Researcher: The target is an ABM domain-containing protein from Micrococcaceae, and the binder is an antibody Fv.

Target sequence: MTLYQPEPVEISTRIRPGEWTEESLTQLVASYRTRITEMGAVPADVGTNVQRNGDGSVHVLVTWNKPPDAGDEDAATAGPTA

Starting design: VH: QVQLQESGPGLVKPSETLSLTCTVSGFSVTTHLLHWVRQAPGKGLEWLGVILPNGTTEYNTPFTSRLTISVDTSKNQFSLKLSSVTAADTAVYYCARSGLFGMAHWGQGTLVTVSS VL: EIVLTQSPDFQSVTPKEKVTITCRASQSIFGRLHWYQQKPDQSPKLLIKHGYKLESGIPSRFSGSGSGTDFTLTINSLEAEDAATYYCQQDFFSTRTFGQGTKLEIK

A model of the two together, with the target as the first chain:
């Protein structure tokens, strides 16, 4: 039986003005959510926050809010904000 | 301590099946994305495919008819089978683990030579 | 499907110089580009993930930048130990691809 430490599962990405469209942003967010579900997350445990800033930039935050399991006592260190 | 180690025959005859196993420790084969990557002598890296925790696989297009990646959870191993090999399949084969982005953990690599 | 083209294929460099390697994707990969270093007879080593995020344990003289299709790996003040082959790799699409590699040698 092998023990391991949980990794924080958080994707934080900034996109500069002029380097995104609504379509491309949708594709990026979907790709992040897909990667997290590929790692074993159910969709209900995946948080998404997209902030469009006044300067035209975008900040994307996608998190896996997975419950701790019995062999993994440490919670993810980079939890999402509500 | 995360470790991956490739094992298998170093010599395979043309037209036969190349079979390798990656033994992992420090994590379960069911928790991360697990990859096979190869490198022909003097050449660049070539991604072969990945197996997900749920057993789903994705293979690089040239290999879809010849490549099988599988997992044995009881032994904490995952495997590669590449059928109908030729000399072009001679390479160092690596197993690797990824999470969100990139492959941060690699095996040491094993050379497989396809020759009569 | 996605082709990553690195430039240059080969560069002879002097210690302490700033070195730049580029990687161009055939279509946008939205920053989903990772950089690896490989020394002879060794496994690849992840340096930079997602365009700019420095992997733990990698010296701060390495940095990454870029957007969409054009990405750059920079080594500020090259050290002799940085002589290696460097690869970019994308995972925005389900099929991963590597660039062809850039070999750095010490003059």
């Amino acid at each position: 039986m092998t023990l391991y430490q949980p990794e924080p599962v958080e994707i934080s990405t900034r996109i500069r003005p002029g380097e995104w469209t609504e379509e491309s942003l949708t594709q990026l967010v979907a790709s992040y959510r897909t990667r997290i579900t590929e790692m074993g997350a159910v969709p209900a445990d995946v948080g998404t926050n997209v902030q469009r800033n006044g300067d035209g930039s975008v900040h994307v935050l996608v998190t896996w809010n997975k419950p701790p399991d019995a062999g993994d006592e440490d919670a993810a260190t980079a939890g999402p904000t509500a | 301590q995360v470790q991956l180690q490739e094992s298998g025959p170093g010599l395979v005859k043309p037209s036969e099946t190349l079979s390798l196993t990656c033994t992992v420790s420090g994590f379960s084969v069911t928790t991360h994305l697990l990859h096979w990557v190869r490198q022909a002598p003097g050449k660049g890296l070539e991604w072969l495919g990945v197996i997900l925790p749920n057993g789903t696989t994705e293979y690089n297009t040239p290999f879809t008819s010849r490549l099988t990646i599988s997992v044995d959870t009881s032994k904490n191993q995952f495997s590669l089978k590449l059928s109908s090999v030729t000399a072009a399949d001679t390479a160092v084969y690596y197993c690797a683990r990824s999470g969100l982005f990139g492959m941060a953990h690699w095996g040491q690599g094993t050379l497989v030579t396809v020759s009569s | 499907e996605i082709v990553l083209t690195q430039s240059p294929d080969f560069q002879s460099v002097t210690p302490k110089e700033k070195v730049t390697i580029t990687c161009r994707a055939s279509q946008s990969i939205f920053g989903r580009l990772h950089w690896y270093q490989q020394k002879p007879d060794q496994s690849p080593k992840l340096l930079i993930k997602h365009g700019y995020k420095l992997e733990s344990g990698i010296p701060s003289r390495f940095s990454g930048s870029g957007s969409g299709t054009d990405f750059t790996l920079t080594i500020n003040s090259l050290e002799a130990e940085d002589a290696a082959t460097y690869y970019c790799q994308q995972d925005f699409f389900s099929t991963r691809t590597f660039g062809q590699g850039t070999k750095l040698e010490i003059k």

Where do they meet?

Modeller: The site combines a helical face, carrying L28, Y32, R35, E38 and M39, with a loop and strand running from E7 to I15. Target residues have no prefix. H: and L: mark the antibody's heavy and light chains, each numbered sequentially. Every structure and binding effect here is computed rather than measured.

Researcher: Does the mutant with H:P53Q and L:D91L bind less or more avidly than the start?

Modeller: Far less avidly, by prediction. Originally H:P53 rests against M39, and L:D91 forms a salt bridge with R35. The mutant has no reliable pose, so the cost of losing that charge pair is only an inference. The start remains our baseline.

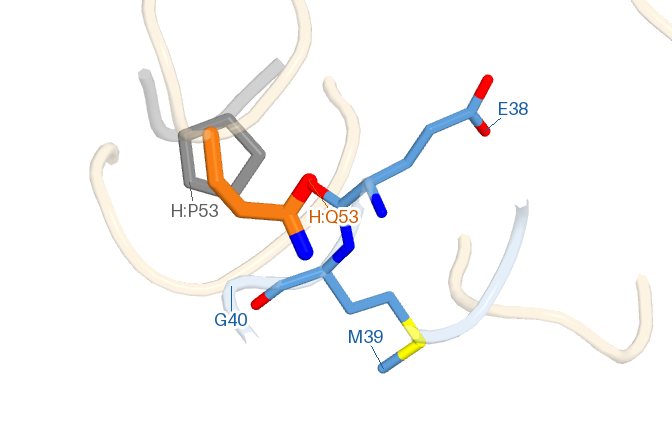
H:P53Q overlaid on the earlier pose near E38, M39 and G40, with the old side chain gray, the new orange and target residues blue. Throughout, dashed lines are the polar contacts of just the one model drawn; the text goes by what most predictions agree on, which may be fewer bonds.

Researcher: Assess whether H:G26R with H:R97H damages binding.

Modeller: It doesn't; predicted binding is stable. H:H97 gives up the salt bridge to E7, while H:R26 gains a backbone hydrogen bond with Y4 in a shifted pose. These may cancel out. Neither swap is kept.

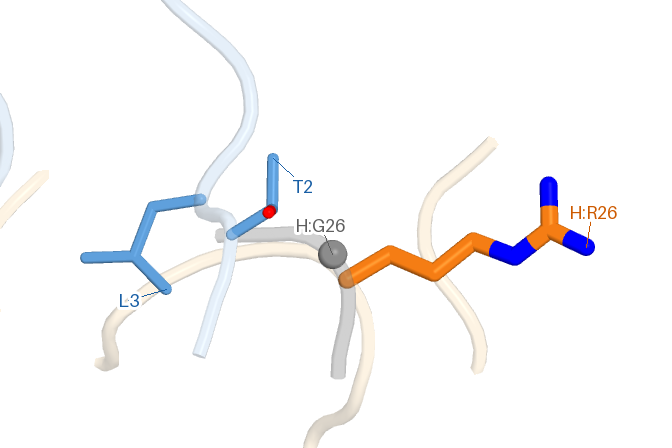
H:G26R beside T2 and L3.

Researcher: Rate H:G26D with H:F101L: helps, hurts, or neutral?

Modeller: Hurts, in the prediction. The H:F101 ring lies against I11 and Y32, whereas the smaller leucine reaches only I11. H:D26 finds no steady partner, and H:L100 trades M39 for R35. Either swap could be responsible.

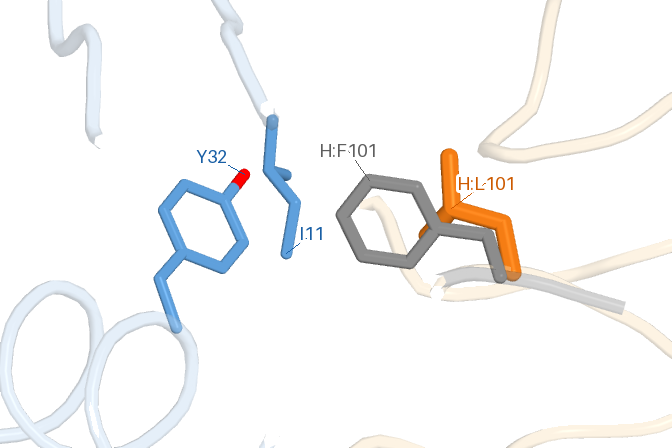
H:F101L with I11 and Y32.

Researcher: Does the mutant with H:T31K and H:L52V bind less well than the baseline?

Modeller: No, it is predicted to bind better, and becomes the baseline. H:K31 loses threonine's contact with Y4, while the shorter H:V52 still meets E38. The pose moves: H:P53 leaves M39, L:F30 reaches I15, and L:R96 forms a salt bridge with E38. Those indirect gains may explain the improvement.

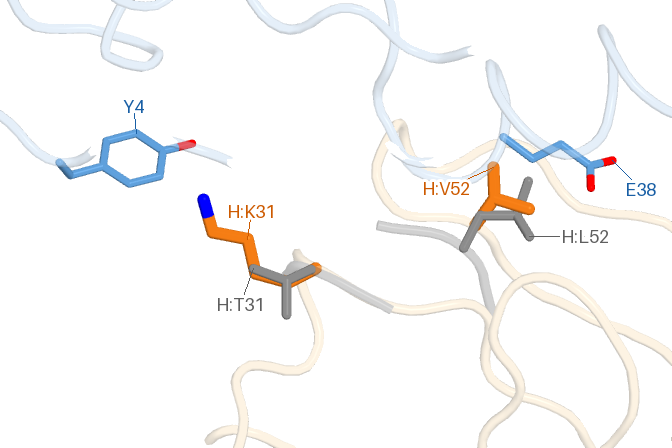
H:T31K and H:L52V with Y4 and E38.

Researcher: Would L:R32M with L:S94T bind less well?

Modeller: No, about as well, as modelled. Methionine keeps arginine's packing against Y32 and drops its hydrogen bond to S31, but also removes a positive charge near R35, perhaps an even trade. H:F101 loses Y32, and L:T94 only grazes T34 and E38. The baseline stands.

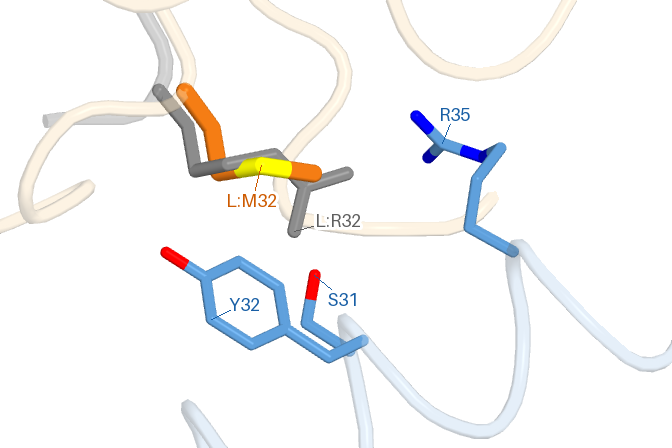
L:R32M among S31, Y32 and R35.

Researcher: Is binding less or more avid with H:G99N and L:R32P?

Modeller: Far less avid, the prediction says. H:N99 merely brushes M39. L:P32 keeps Y32 but loses the S31 bond, and as the pose moves, L:H50 loses its bond to Y32 and L:D91 its packing against R35. Proline may distort the light-chain loop, though the swaps aren't separated.

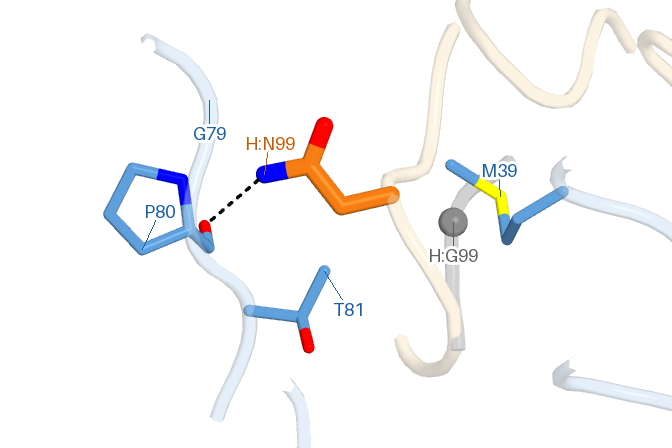
H:G99N with M39, G79, P80 and T81.

Researcher: Assess whether H:K31S with L:R32M damages binding.

Modeller: It does; predicted binding suffers. H:S31 hardly reaches M39, and L:M32 exchanges the S31 bond for packing against R35. H:L100 loses M39, and H:F101 loses Y32. Since L:R32M is tolerated alongside L:S94T, suspicion falls on removing H:K31, although that lysine has no steady contact to explain it.

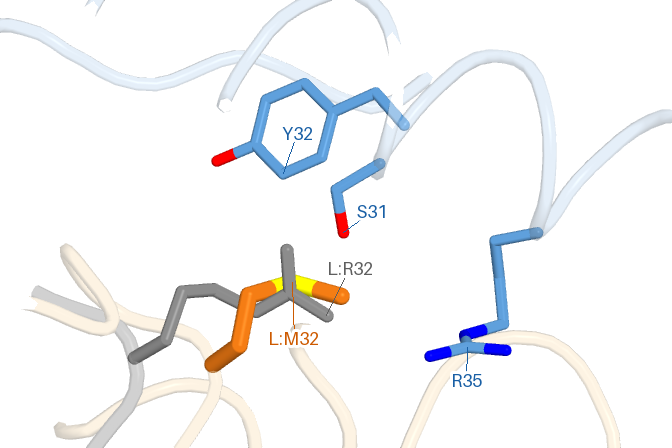
L:R32M beside S31, Y32 and R35.

Researcher: Rate H:H32Y with H:P53V.

Modeller: Helps, by prediction, and both swaps carry forward. Proline only skims E38 and M39, but H:V53 settles against both, plus G40, and forms a backbone hydrogen bond with E38. Valine has the backbone NH that proline lacks, a plausible advantage here. H:Y32 just grazes M39, and H:L100 lets go of V9 and M39.

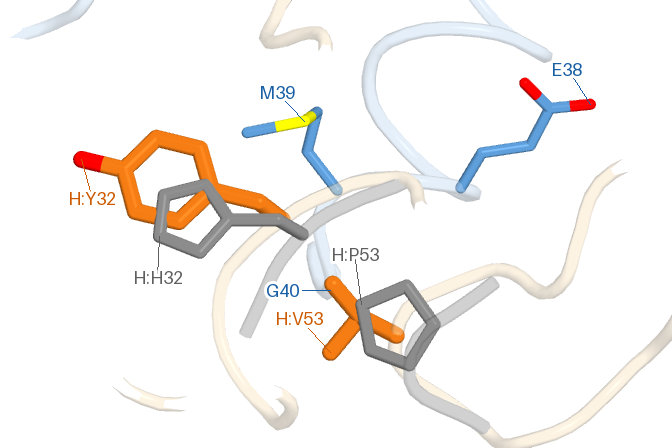
H:P53V and H:H32Y with E38, M39 and G40.

Researcher: Does H:V53Y with L:F30L bind less well than this baseline?

Modeller: Yes, far less well in the model, with no dependable pose. Tyrosine may be too bulky for valine's place beside E38 to G40, and leucine may cover I15, S24 and L28 less fully than L:F30 does. Both ideas are conjecture.

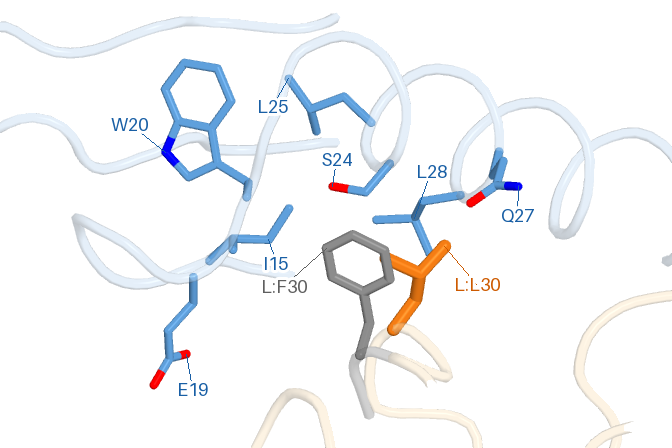
L:F30L overlaid on the earlier pose near I15, S24 and L28.

Researcher: Would H:L33P with H:F101L bind less well?

Modeller: No, it is expected to bind about as well, and the baseline stays. H:P33 retains E38 and M39, while H:L101 again misses Y32. R35 loses its bond to H:L100 but gains bonds to L:F92 and L:S94, which may compensate. The H:F101 ring looks dispensable in this setting.

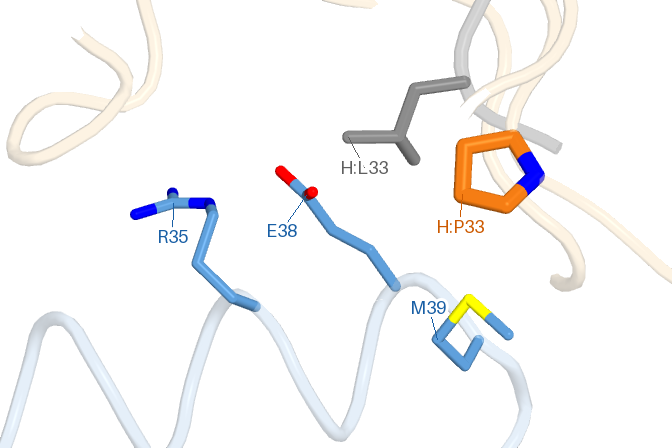
H:L33P with R35, E38 and M39.

Researcher: Tell me whether H:F27Q with L:F30V binds less or more avidly.

Modeller: Far less avidly, as computed. L:V30 keeps S24 and L28 but falls short of I15, and L:F92 loses L28 and its bond to S31. Both mutants that shrink L:F30 fare badly, suggesting this patch needs a large side chain. However, H:F27, which has no steady target contact, might support its own loop; its replacement only brushes E73.

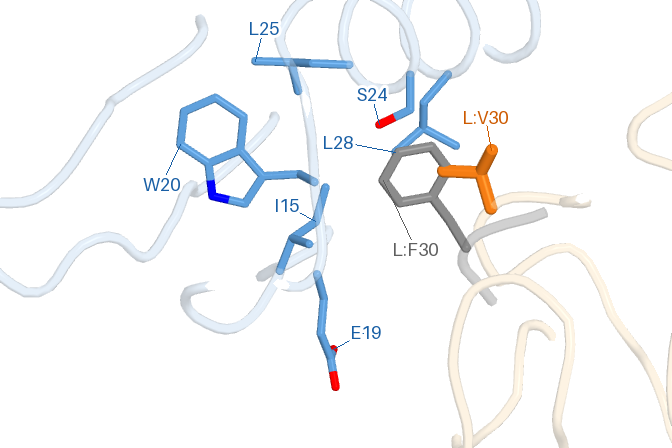
L:F30V near I15, S24 and L28.

Researcher: Assess whether H:G26K with L:F92W damages binding.

Modeller: It doesn't; modelled binding holds steady. Tryptophan preserves phenylalanine's packing against Q27, L28 and S31 and its backbone bond to S31, so either ring seems to suit this helix. H:K26 finds no partner. L:F93 picks up contacts without evident benefit, and neither swap is kept.

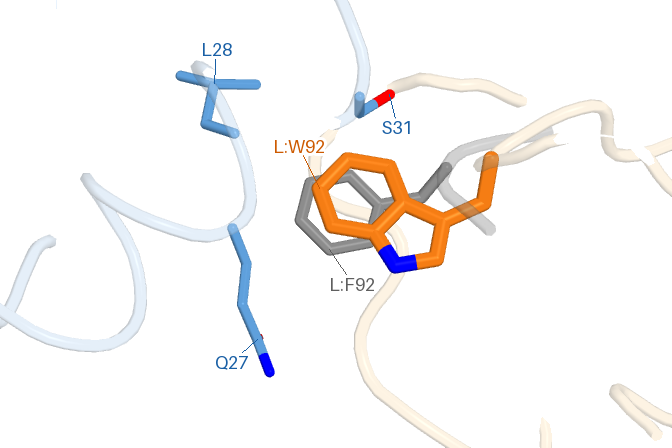
L:F92W against Q27, L28 and S31.

Researcher: Rate H:G99D with H:L100I: helps, hurts, or neutral?

Modeller: Neutral, by prediction, so the baseline stands. H:D99 leans on M39, which glycine only skims. H:I100 keeps I36 and adds V9 and I11, but lacks the backbone bond to R35. H:F101 also loses I11 and Y32, so gains and losses may balance.

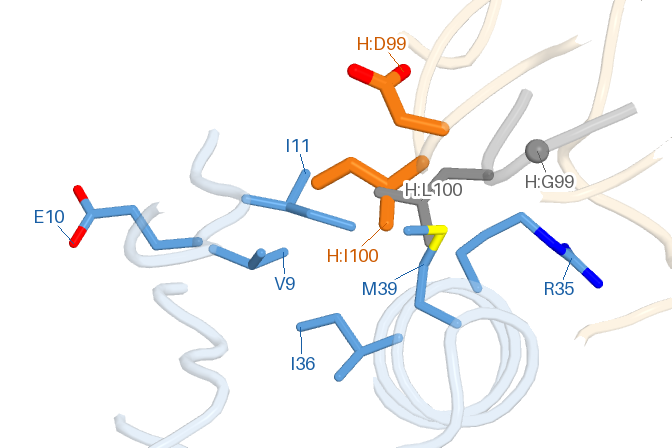
H:L100I and H:G99D with V9, I11, R35, I36 and M39.

Researcher: Does H:L100G with L:S94H bind less well?

Modeller: Yes, less well in the prediction. Glycine keeps the backbone bond to R35 but has no side chain to set against I36. L:H94, like serine, scarcely meets T34 and E38, so lost hydrophobic packing is the likelier cause.

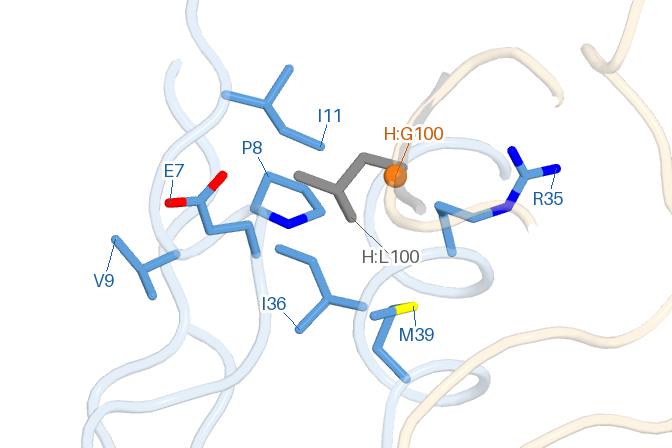
H:L100G near V9, I11, R35, I36 and M39.

Researcher: Would H:T56D with H:G99N bind less well?

Modeller: No, it is predicted to bind better, and becomes the baseline. Unlike glycine, H:N99 hydrogen-bonds to E7 and nestles against P8 and M39. In the shifted pose H:Y32 and H:R97 also engage E7, apparently outweighing the lost bonds from H:L100 to R35 and L:R32 to S31. H:D56 has no steady contact, though it may still contribute. This also points to L:R32P as the trouble in the earlier H:G99N mutant, albeit on a different background.

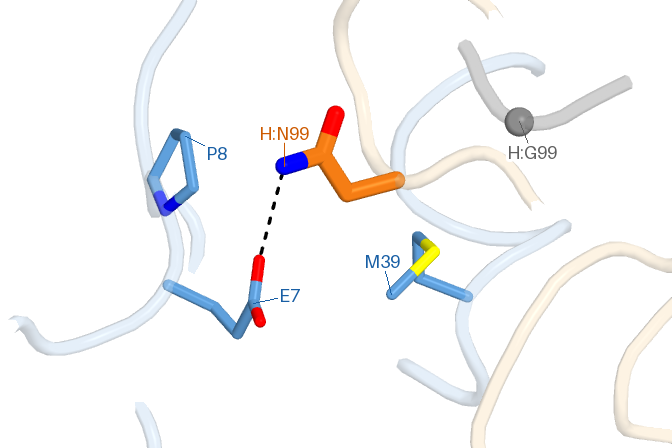
H:G99N with E7, P8 and M39.

Researcher: Is binding less or more avid with H:S28N and H:L100F?

Modeller: About equally avid, as modelled. H:L100 already spans P8 through I11, I36 and M39. Phenylalanine keeps these and adds R35, suggesting leucine is large enough. H:N28, like serine, makes no lasting contact. Neither swap carries forward.

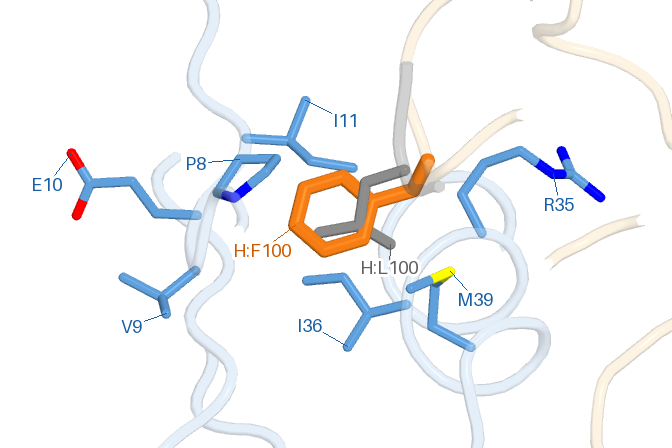
H:L100F among P8, V9, I11, R35, I36 and M39.

Researcher: Assess whether L:R32F with L:F93Y damages binding.

Modeller: It does; predicted binding suffers greatly. L:F32 keeps Y32 but trades I11 for R35, and L:Y93 loses faint contacts with Q27 and R35. The pose moves, and H:Y32 and H:R97 both release E7. Light-chain swaps may thus be costing the heavy chain its grip.

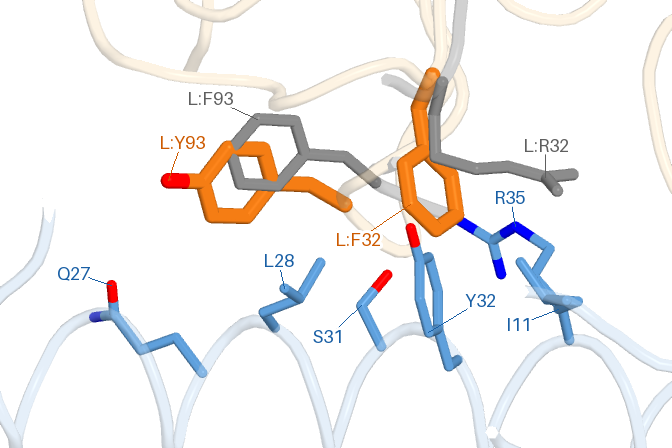
L:R32F and L:F93Y with I11, Q27, Y32 and R35.

Researcher: Which design is best overall?

Modeller: The one carrying H:T31K, H:H32Y, H:L52V, H:P53V, H:T56D and H:G99N, with the light chain unchanged. It is predicted to bind far better than the start, and its interface is modelled with confidence.

Final design: VH: QVQLQESGPGLVKPSETLSLTCTVSGFSVTKYLLHWVRQAPGKGLEWLGVIVVNGDTEYNTPFTSRLTISVDTSKNQFSLKLSSVTAADTAVYYCARSNLFGMAHWGQGTLVTVSS VL: EIVLTQSPDFQSVTPKEKVTITCRASQSIFGRLHWYQQKPDQSPKLLIKHGYKLESGIPSRFSGSGSGTDFTLTINSLEAEDAATYYCQQDFFSTRTFGQGTKLEIK

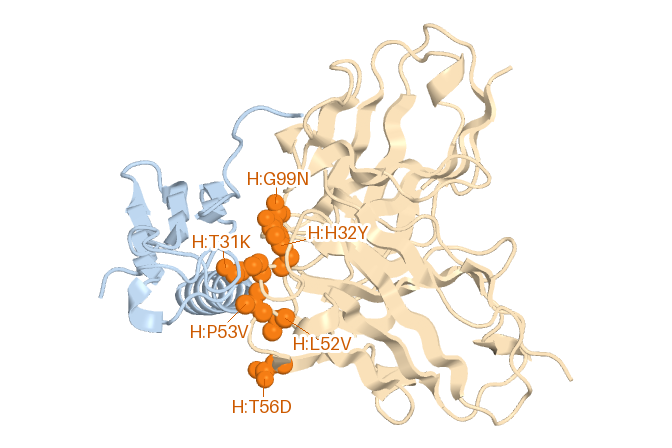
The whole final complex, target pale blue and binder pale orange, with side chains that differ from the start as orange spheres.

Researcher: What does this target want from a binder?

Modeller: The predictions favor polar partners for its charged residues: H:Y32, H:N99 and positive H:R97 around E7, positive L:R96 at E38, and hydrogen bonds to R35 from L:S94 and the backbones of L:D91 and L:F92.

They also favor hydrophobic cover. Leucine or phenylalanine at H:100 bridges V9 and I11 to I36 and M39. Compact H:V52 and H:V53 join H:L33 around E38, with H:V53 adding a backbone bond. L:F30 and an aromatic ring at L:92 cover the L28 patch.

They disfavor shrinking L:F30, glycine at H:100, proline or phenylalanine at L:32, glutamine or tyrosine at H:53, and leucine at L:91. Each warning comes from paired swaps, so blame for any single one remains an inference.